Side-chain changes in a minibinder against an SCP2 domain

The target was an SCP2 domain-containing protein from a Chloroflexota bacterium.

Target sequence: MASVADIFKALPSRFNAEKAGSFNASVLFDLSGDDGGQWHVVIANGQCDVGEGSIDNPTATIRMAASDYADMVSGKLNPMAAFMTGKVKVEGDLNTVMKFQQIFGM

Starting binder sequence: NFYILRLQVFFYKYFRKLDGSEKEREEIKNELKDYFEDIAENYPNSREAFEEIYEQFKAVYKELKEEGLEKRAEIMEELIEVVEEYLQ

The predicted pose of the binder on its target:
């Protein structure tokens, strides 16, 4: 199983610049439990920048267990089911979360 | 698939009502029908969209059953019936 750090290191390789277009936003992932931590993704100017740690004033914050996030990325957990079972909590702009999923194919 | 992502947001917004009363389940079904009517009116090939939604709902139903979330699985089964109306 890939670690959360490995998932975020690989995230730029999934970035679809055409789907990103002129979209600008920042997403903070606040992942709980073992292998948890905070990670941020900034999308701007047709590029993405991924880093460990928090950022000020993210457009959206996603809170969930690190293991659930890893399962979602690997295809073990259906994202719609994750939302229906309360595994994903979103603070801020839900449309940004949707756009994030489009840009990274998640 | 923009419409799948909108449905994720839909279920996020209705999270607390998914274990709810028959009245709350009817509200969810009616909101879903309104969304499906919008898809049917505005998508050139809406059947393909409904086929994708159907397959996604069945996958979600299976996961809910596997997790023992019987009441939510019952609601999902009702929502599958709604999408079936658009697959005729």
């Amino acid at each position: 199983m890939a670690s959360v750090a490995d998932i975020f290191k690989a995230l730029p390789s999934r970035f679809n610049a055409e789907k990103a277009g002129s979209f600008n936003a920042s997403v903070l992932f606040d992942l709980s439990g073992d292998d948890g931590g905070q990670w941020h993704v900034v999308i701007a100017n047709g590029q993405c920048d991924v880093g460990e740690g928090s950022i000020d004033n993210p457009t959206a914050t996603i809170r969930m267990a690190a293991s659930d996030y890893a399962d979602m990325v690997s295809g073990k957990l259906n994202p719609m089911a994750a939302f229906m079972t309360g595994k994903v909590k979103v603070e801020g702009d839900l449309n940004t979360v949707m756009k994030f999923q489009q840009i990274f194919g998640m | 698939n923009f419409y799948i992502l909108r449905l994720q947001v839909f279920f996020y917004k209705y999270f607390r009502k998914l274990d709810g009363s028959e009245k709350e389940r009817e509200e969810i079904k009616n909101e879903l029908k309104d969304y499906f009517e919008d898809i049917a009116e505005n998508y050139p090939n809406s059947r393909e969209a409904f086929e994708e939604i159907y397959e996604q709902f069945k996958a979600v139903y299976k996961e809910l059953k596997e997790e023992g979330l019987e009441k939510r699985a019952e609601i999902m089964e009702e929502l599958i019936e709604v999408v079936e109306e658009y697959l005729q």

Nothing here was measured; every structure and outcome was predicted by computation.

Mutant 1. When Val60Thr was modeled, the complex was about as stable as with the starting design, which remained the parent (the best design so far). In binder helix 3, Val60 lay against target Met80 and Ala81, whereas threonine met Ala81 and Met84. Its similar size and branching probably made the hydroxyl tolerable.

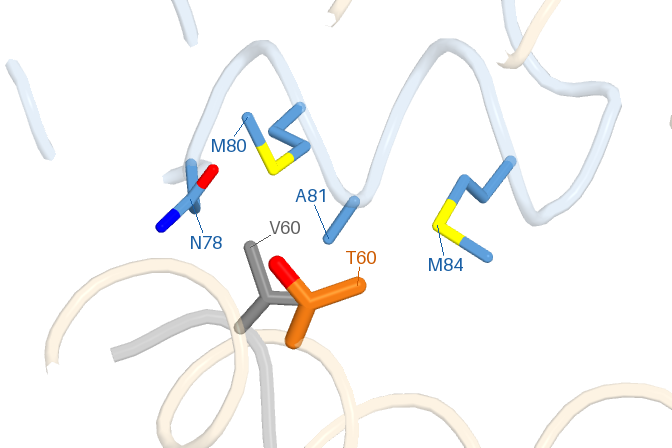
Val60Thr, with the old side chain gray, the new one orange, and target Asn78, Met80, Ala81 and Met84 blue. Dashes in these pictures mark polar contacts in a single prediction; only those that persist from model to model count as bonds in the text.

Mutant 2. With Phe57Tyr and Val60Trp in place, the binder was predicted to bind far worse than the parent, and both were dropped. The two original helix 3 residues had rested on target Met80. The mutant could not be placed reliably, so crowding by the larger side chains was only a possible explanation.

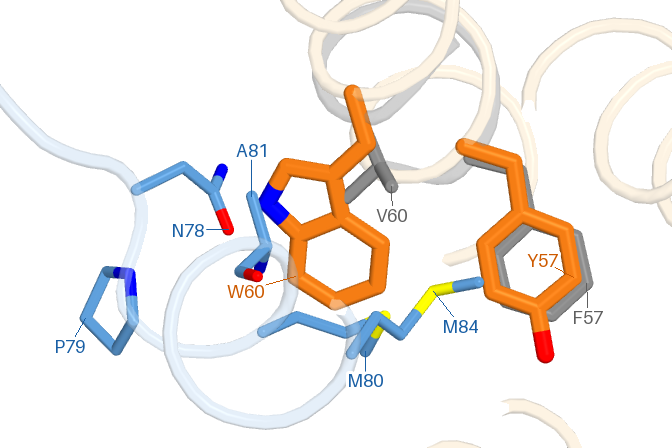
Phe57Tyr and Val60Trp laid onto the parent's pose, near target Met80, Ala81 and Met84.

Mutant 3. In the computed complex, Gln8Trp bound less favorably than the parent and was set aside. Gln8, in binder helix 1, lay against target Pro79, Met80 and Phe83 and hydrogen-bonded to Gln101. Tryptophan kept these neighbors and reached target Met98, but lost the bond. The added bulk apparently could not make up for this and for contacts lost elsewhere.

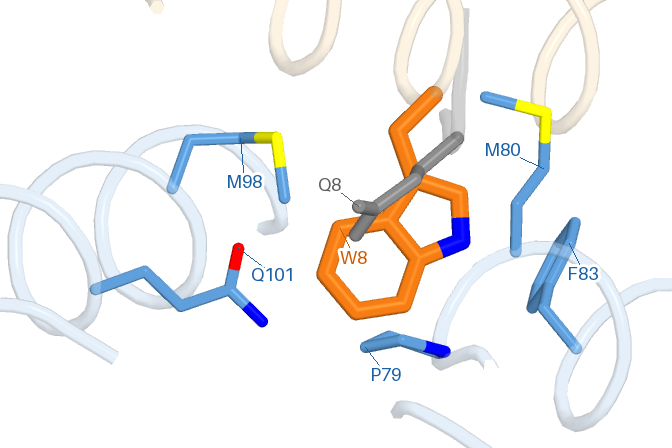
Gln8Trp with target Pro79, Met80, Phe83, Met98 and Gln101.

Mutant 4. A look at Phe2Leu with Arg6Tyr showed little movement in predicted binding, and the parent stood. In binder helix 1, Phe2 had leaned on target Met98, while leucine merely brushed Gln102. Binder position 6 grazed target Met98 with either side chain. The phenylalanine contact thus seemed dispensable.

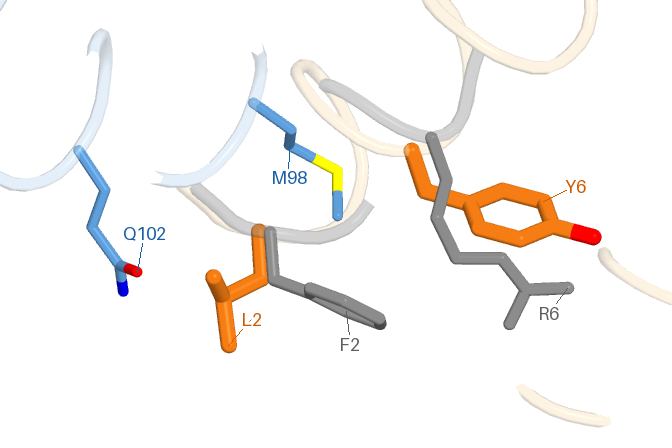
Phe2Leu and Arg6Tyr with target Met98 and Gln102.

Mutant 5. With Gln56Asn and Ala59Ile installed, the design was predicted to be a superior binder and became the parent. Both helix 3 positions had only skimmed Asn78, in a target loop. Now Asn56 hydrogen-bonded to it and Ile59 settled against it, although binder Glu63 lost its bond to that residue's backbone. A shorter amide and a larger aliphatic group plausibly fitted the loop better, but their contributions were not separated.

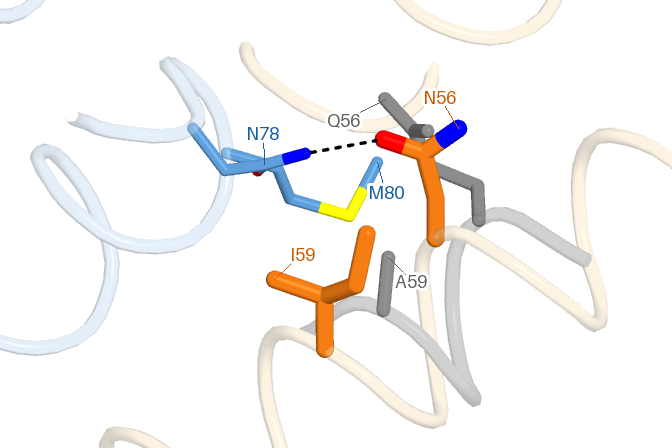
Gln56Asn and Ala59Ile with target Asn78 and Met80.

Mutant 6. For Leu7Ile with Val60Glu, the predicted outcome was a large loss of affinity, and neither was kept. In the parent, Leu7 of helix 1 touched target Met80, and Val60 sat among target Met80, Ala81 and Met84. No dependable arrangement emerged for the mutant. Burying a carboxylate in that nonpolar patch was a likely cost, though the isoleucine may have contributed.

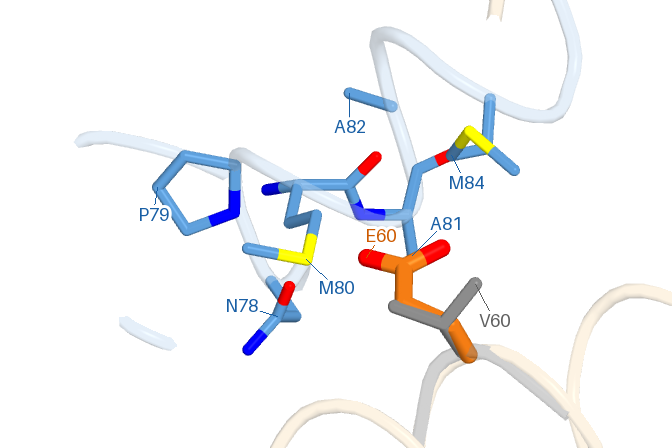
Val60Glu laid onto the parent's pose, near target Met80, Ala81 and Met84.

Mutant 7. When Arg6Glu and Leu69Met were modeled, the complex was stabilized, and both were carried forward. Binder position 6 still only grazed target Met98, and position 69, in a binder loop, still rested on target Thr85. Elsewhere, binder Gln8 gained a hydrogen bond to the backbone of target Met80, and binder Phe15 gained contact with target Met84, while binder Leu7 and Leu18 lost packing. The benefit may have been indirect and could not be assigned to either change.

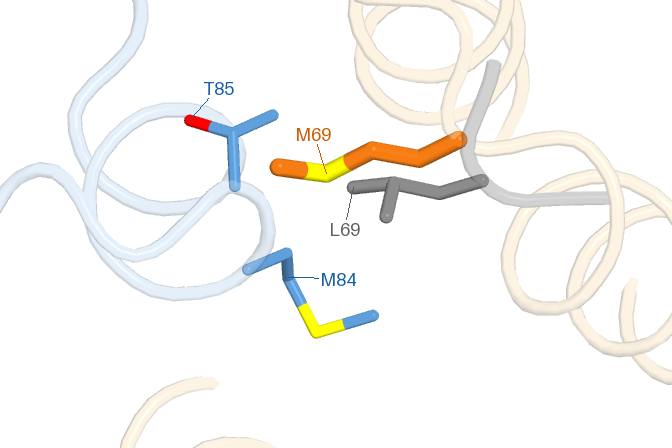
Leu69Met with target Met84 and Thr85.

Mutant 8. With Tyr12His and Arg72Phe in place, the binder was expected to bind worse, and the parent was retained. Tyr12 of binder helix 1 lay against target Phe83, Lys89, Val90 and Leu94 and hydrogen-bonded to the Val90 backbone. Histidine lost that bond and the Lys89 contact. In binder helix 4, Arg72 had bonded to the backbone of target Met84, whereas phenylalanine found no lasting partner. Either missing bond might have mattered.

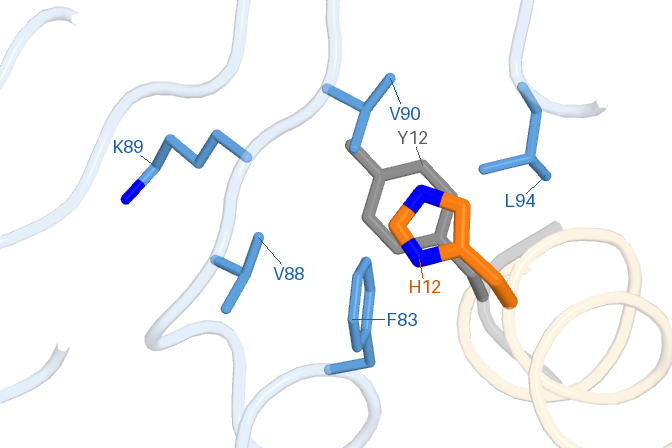
Tyr12His with target Phe83, Lys89, Val90 and Leu94.

Mutant 9. In the computed complex, the mutant carrying Gln8Ser and Glu67Gln bound far less favorably than the parent and was discarded. Serine still touched target Met80 and Phe83 but lost the hydrogen bonds to the Met80 backbone and Gln101, presumably for lack of reach. In binder helix 3, neutral Gln67 stayed against target Thr85 but gave up the salt bridge to Lys87. Both changes removed polar pairings, so neither could be singled out.

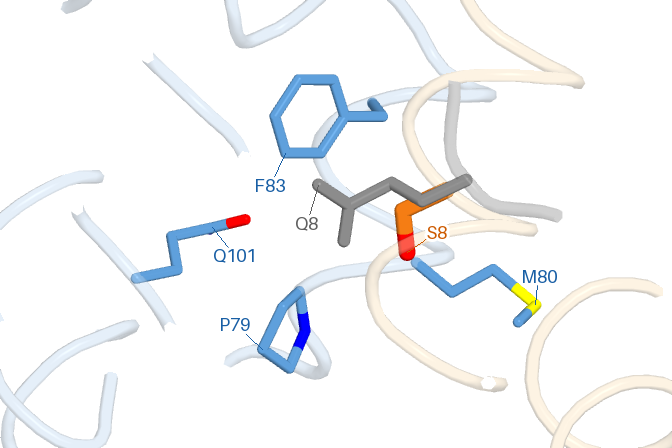
Gln8Ser with target Pro79, Met80, Phe83 and Gln101.

Mutant 10. A look at Ile4Leu with Ala49Val showed essentially unaltered predicted binding, and neither was adopted. Position 4 of binder helix 1 only brushed target Met80 with either isomer, and position 49 of helix 3 had no persistent target contact before or after. These conservative, peripheral changes apparently had little to disturb.

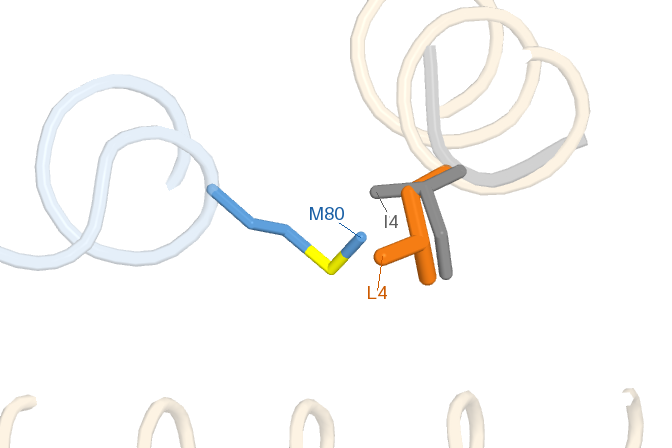
Ile4Leu with target Met80.

Mutant 11. With Ile4Phe and Glu37Lys installed, the design was predicted to be a far inferior binder, and the parent stayed. The new ring pressed on target Met80, as did binder Leu7, while position 37 in binder helix 2 remained without a steady target partner. The contacts did not explain the loss, which could have reflected the added bulk or the charge reversal.

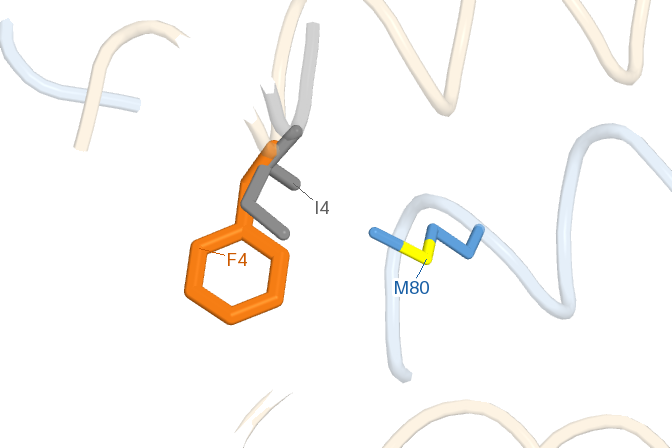
Ile4Phe with target Met80.

Mutant 12. For Asn56Leu with Val60Tyr, the predicted outcome was a steep loss of affinity, and the pair was rejected. Leucine could not hydrogen-bond to target Asn78 and scarcely reached it. Tyrosine kept valine's target neighbors, but contacts along binder helix 1 shifted: Leu5 left target Met98 and Gln101, and binder Gln8 lost its bond to target Met80. The large ring may have displaced the binder, compounding the loss of the amide.

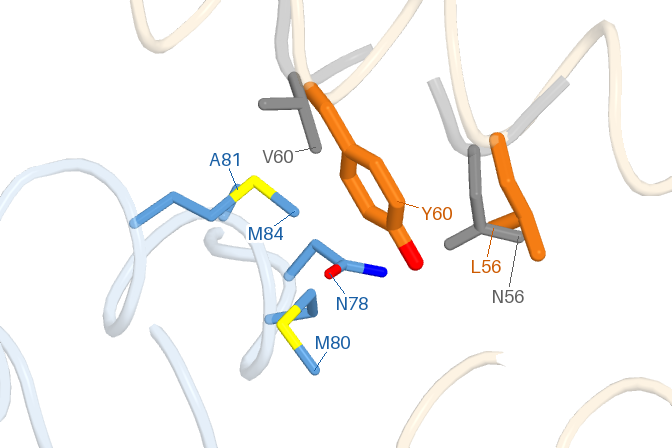
Asn56Leu and Val60Tyr with target Asn78, Met80, Ala81 and Met84.

Mutant 13. When Leu7Gln was modeled, the complex was strongly destabilized, so leucine was retained. Glutamine made fuller contact with target Met80 than leucine had. However, binder Gln8 lost its bond to that residue and its packing against target Phe83, and binder Leu5 left target Met98. A nonpolar residue at position 7 probably helped to seat helix 1.

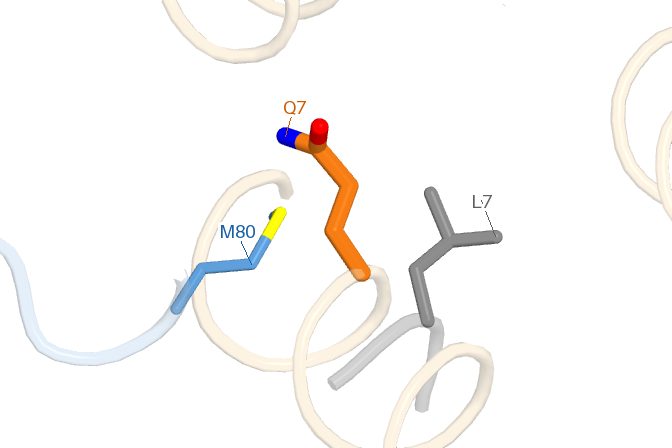
Leu7Gln with target Met80.

Mutant 14. With Ile4Trp and Leu64Thr in place, the binder was predicted to bind much worse, and both were dropped. Tryptophan lay against target Met80, while threonine in binder helix 3 kept leucine's contact with target Met84 but not Thr85. Binder Gln8 again lost its hold on target Phe83 and the Met80 backbone. The result echoed the earlier aromatic at position 4, although neither ring was tested alone.

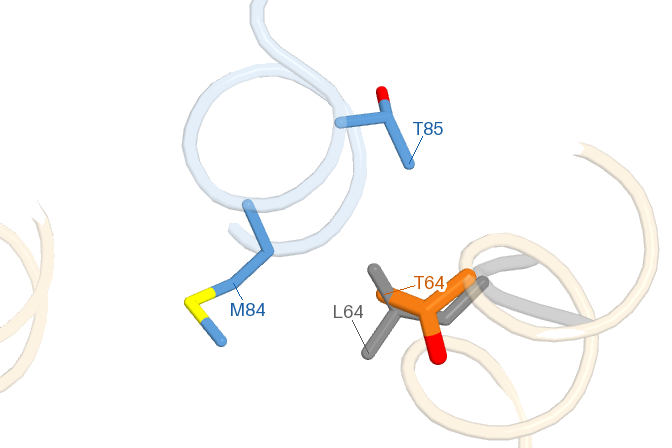
Leu64Thr with target Met84 and Thr85.

Mutant 15. In the computed complex, the mutant carrying Leu5Ala and Leu7Arg bound far less favorably than the parent and went no further. Binder Leu5 had covered target Met98, Gln101 and Gln102, and binder Leu7 had grazed target Met80. Neither replacement held a steady contact, and binder Gln8 came away from target Met80 and Phe83. Lost nonpolar surface, the new charge, or both may have unseated helix 1.

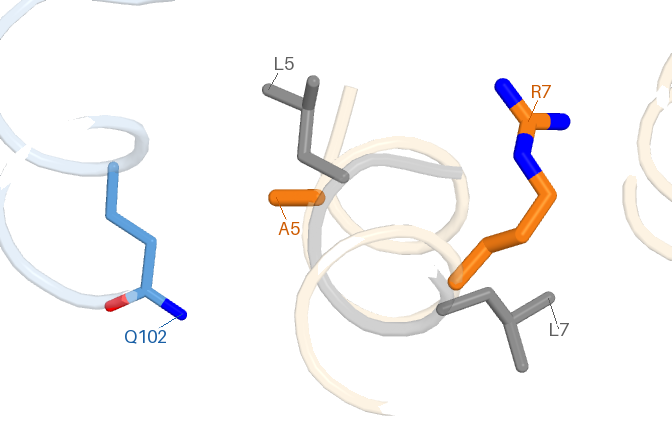
Leu5Ala and Leu7Arg with target Gln102, the parent laid onto the mutant's pose.

Mutant 16. A look at Phe11Leu showed improved predicted binding, and this mutant became the parent. Phe11, in binder helix 1, had touched target Met80 and Met84. Leucine kept only Met84, which binder Tyr12 now also reached. The smaller side chain may have let its neighbor settle more closely around that methionine.

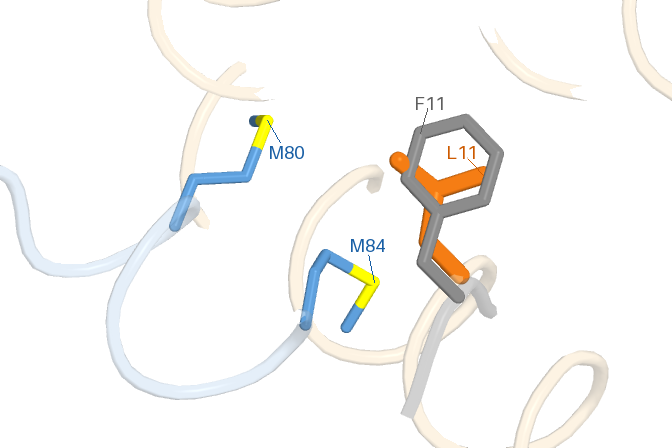
Phe11Leu with target Met80 and Met84.

Mutant 17. With Arg72Leu installed, the design was predicted to be an equivalent binder, and the parent stood. Leucine only skimmed target Met84 and lost arginine's hydrogen bond to its backbone. That bond therefore seemed to matter little, which pointed toward Tyr12His as the liability in mutant 8, although phenylalanine at position 72 could have carried its own cost.

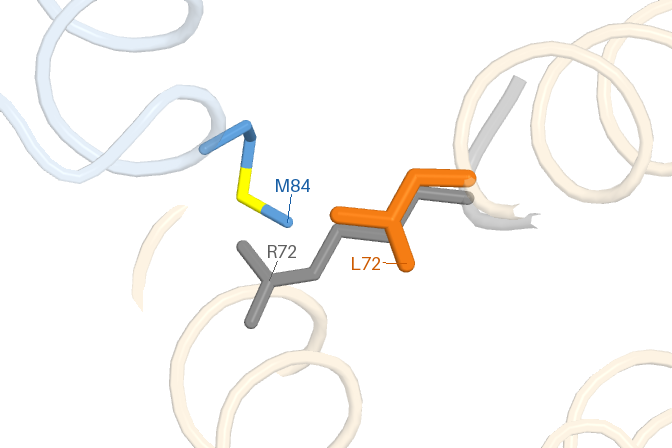
Arg72Leu with target Met84.

The best design was mutant 16, which carried Arg6Glu, Phe11Leu, Gln56Asn, Ala59Ile and Leu69Met. It was predicted to bind far better than the starting design, through a confidently modeled interface.

Final binder sequence: NFYILELQVFLYKYFRKLDGSEKEREEIKNELKDYFEDIAENYPNSREAFEEIYENFKIVYKELKEEGMEKRAEIMEELIEVVEEYLQ

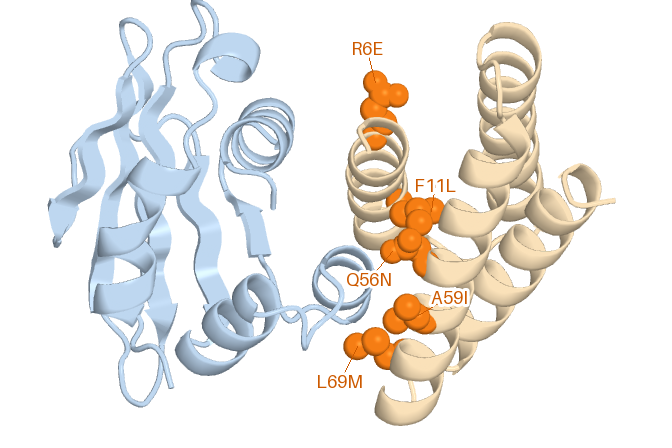
The whole final complex, with the target pale blue, the binder pale orange, and side chains that differ from the start as orange spheres.

Against this target, the predictions favored moderately sized nonpolar side chains around target Met80 and Met84, bordered by well-placed polar groups. On binder helix 1, the clearest preferences were glutamine at 8, bonding to target Gln101 and the Met80 backbone, and leucine at 7 and 11. Paired changes also supported leucine at 5, against target Met98, and tyrosine at 12, reaching the backbone of target Val90. On binder helix 3, position 60 suited a small branched residue, valine or threonine. With the same caution about pairs, the predictions favored binder Asn56 and Ile59 at target Asn78, binder Leu64 and the loop residue Met69 at target Thr85, and binder Glu67 opposite target Lys87.

The predictions argued against polar residues at binder position 7 and against enlarging or shortening Gln8. Aromatics at 4 or 60 and a charge at 60 also appeared best avoided, although each came with a second change. Extra contact with target Met80 was no advantage in itself, and designs that disturbed the hydrogen bonds of binder Gln8 were repeatedly predicted to bind more weakly.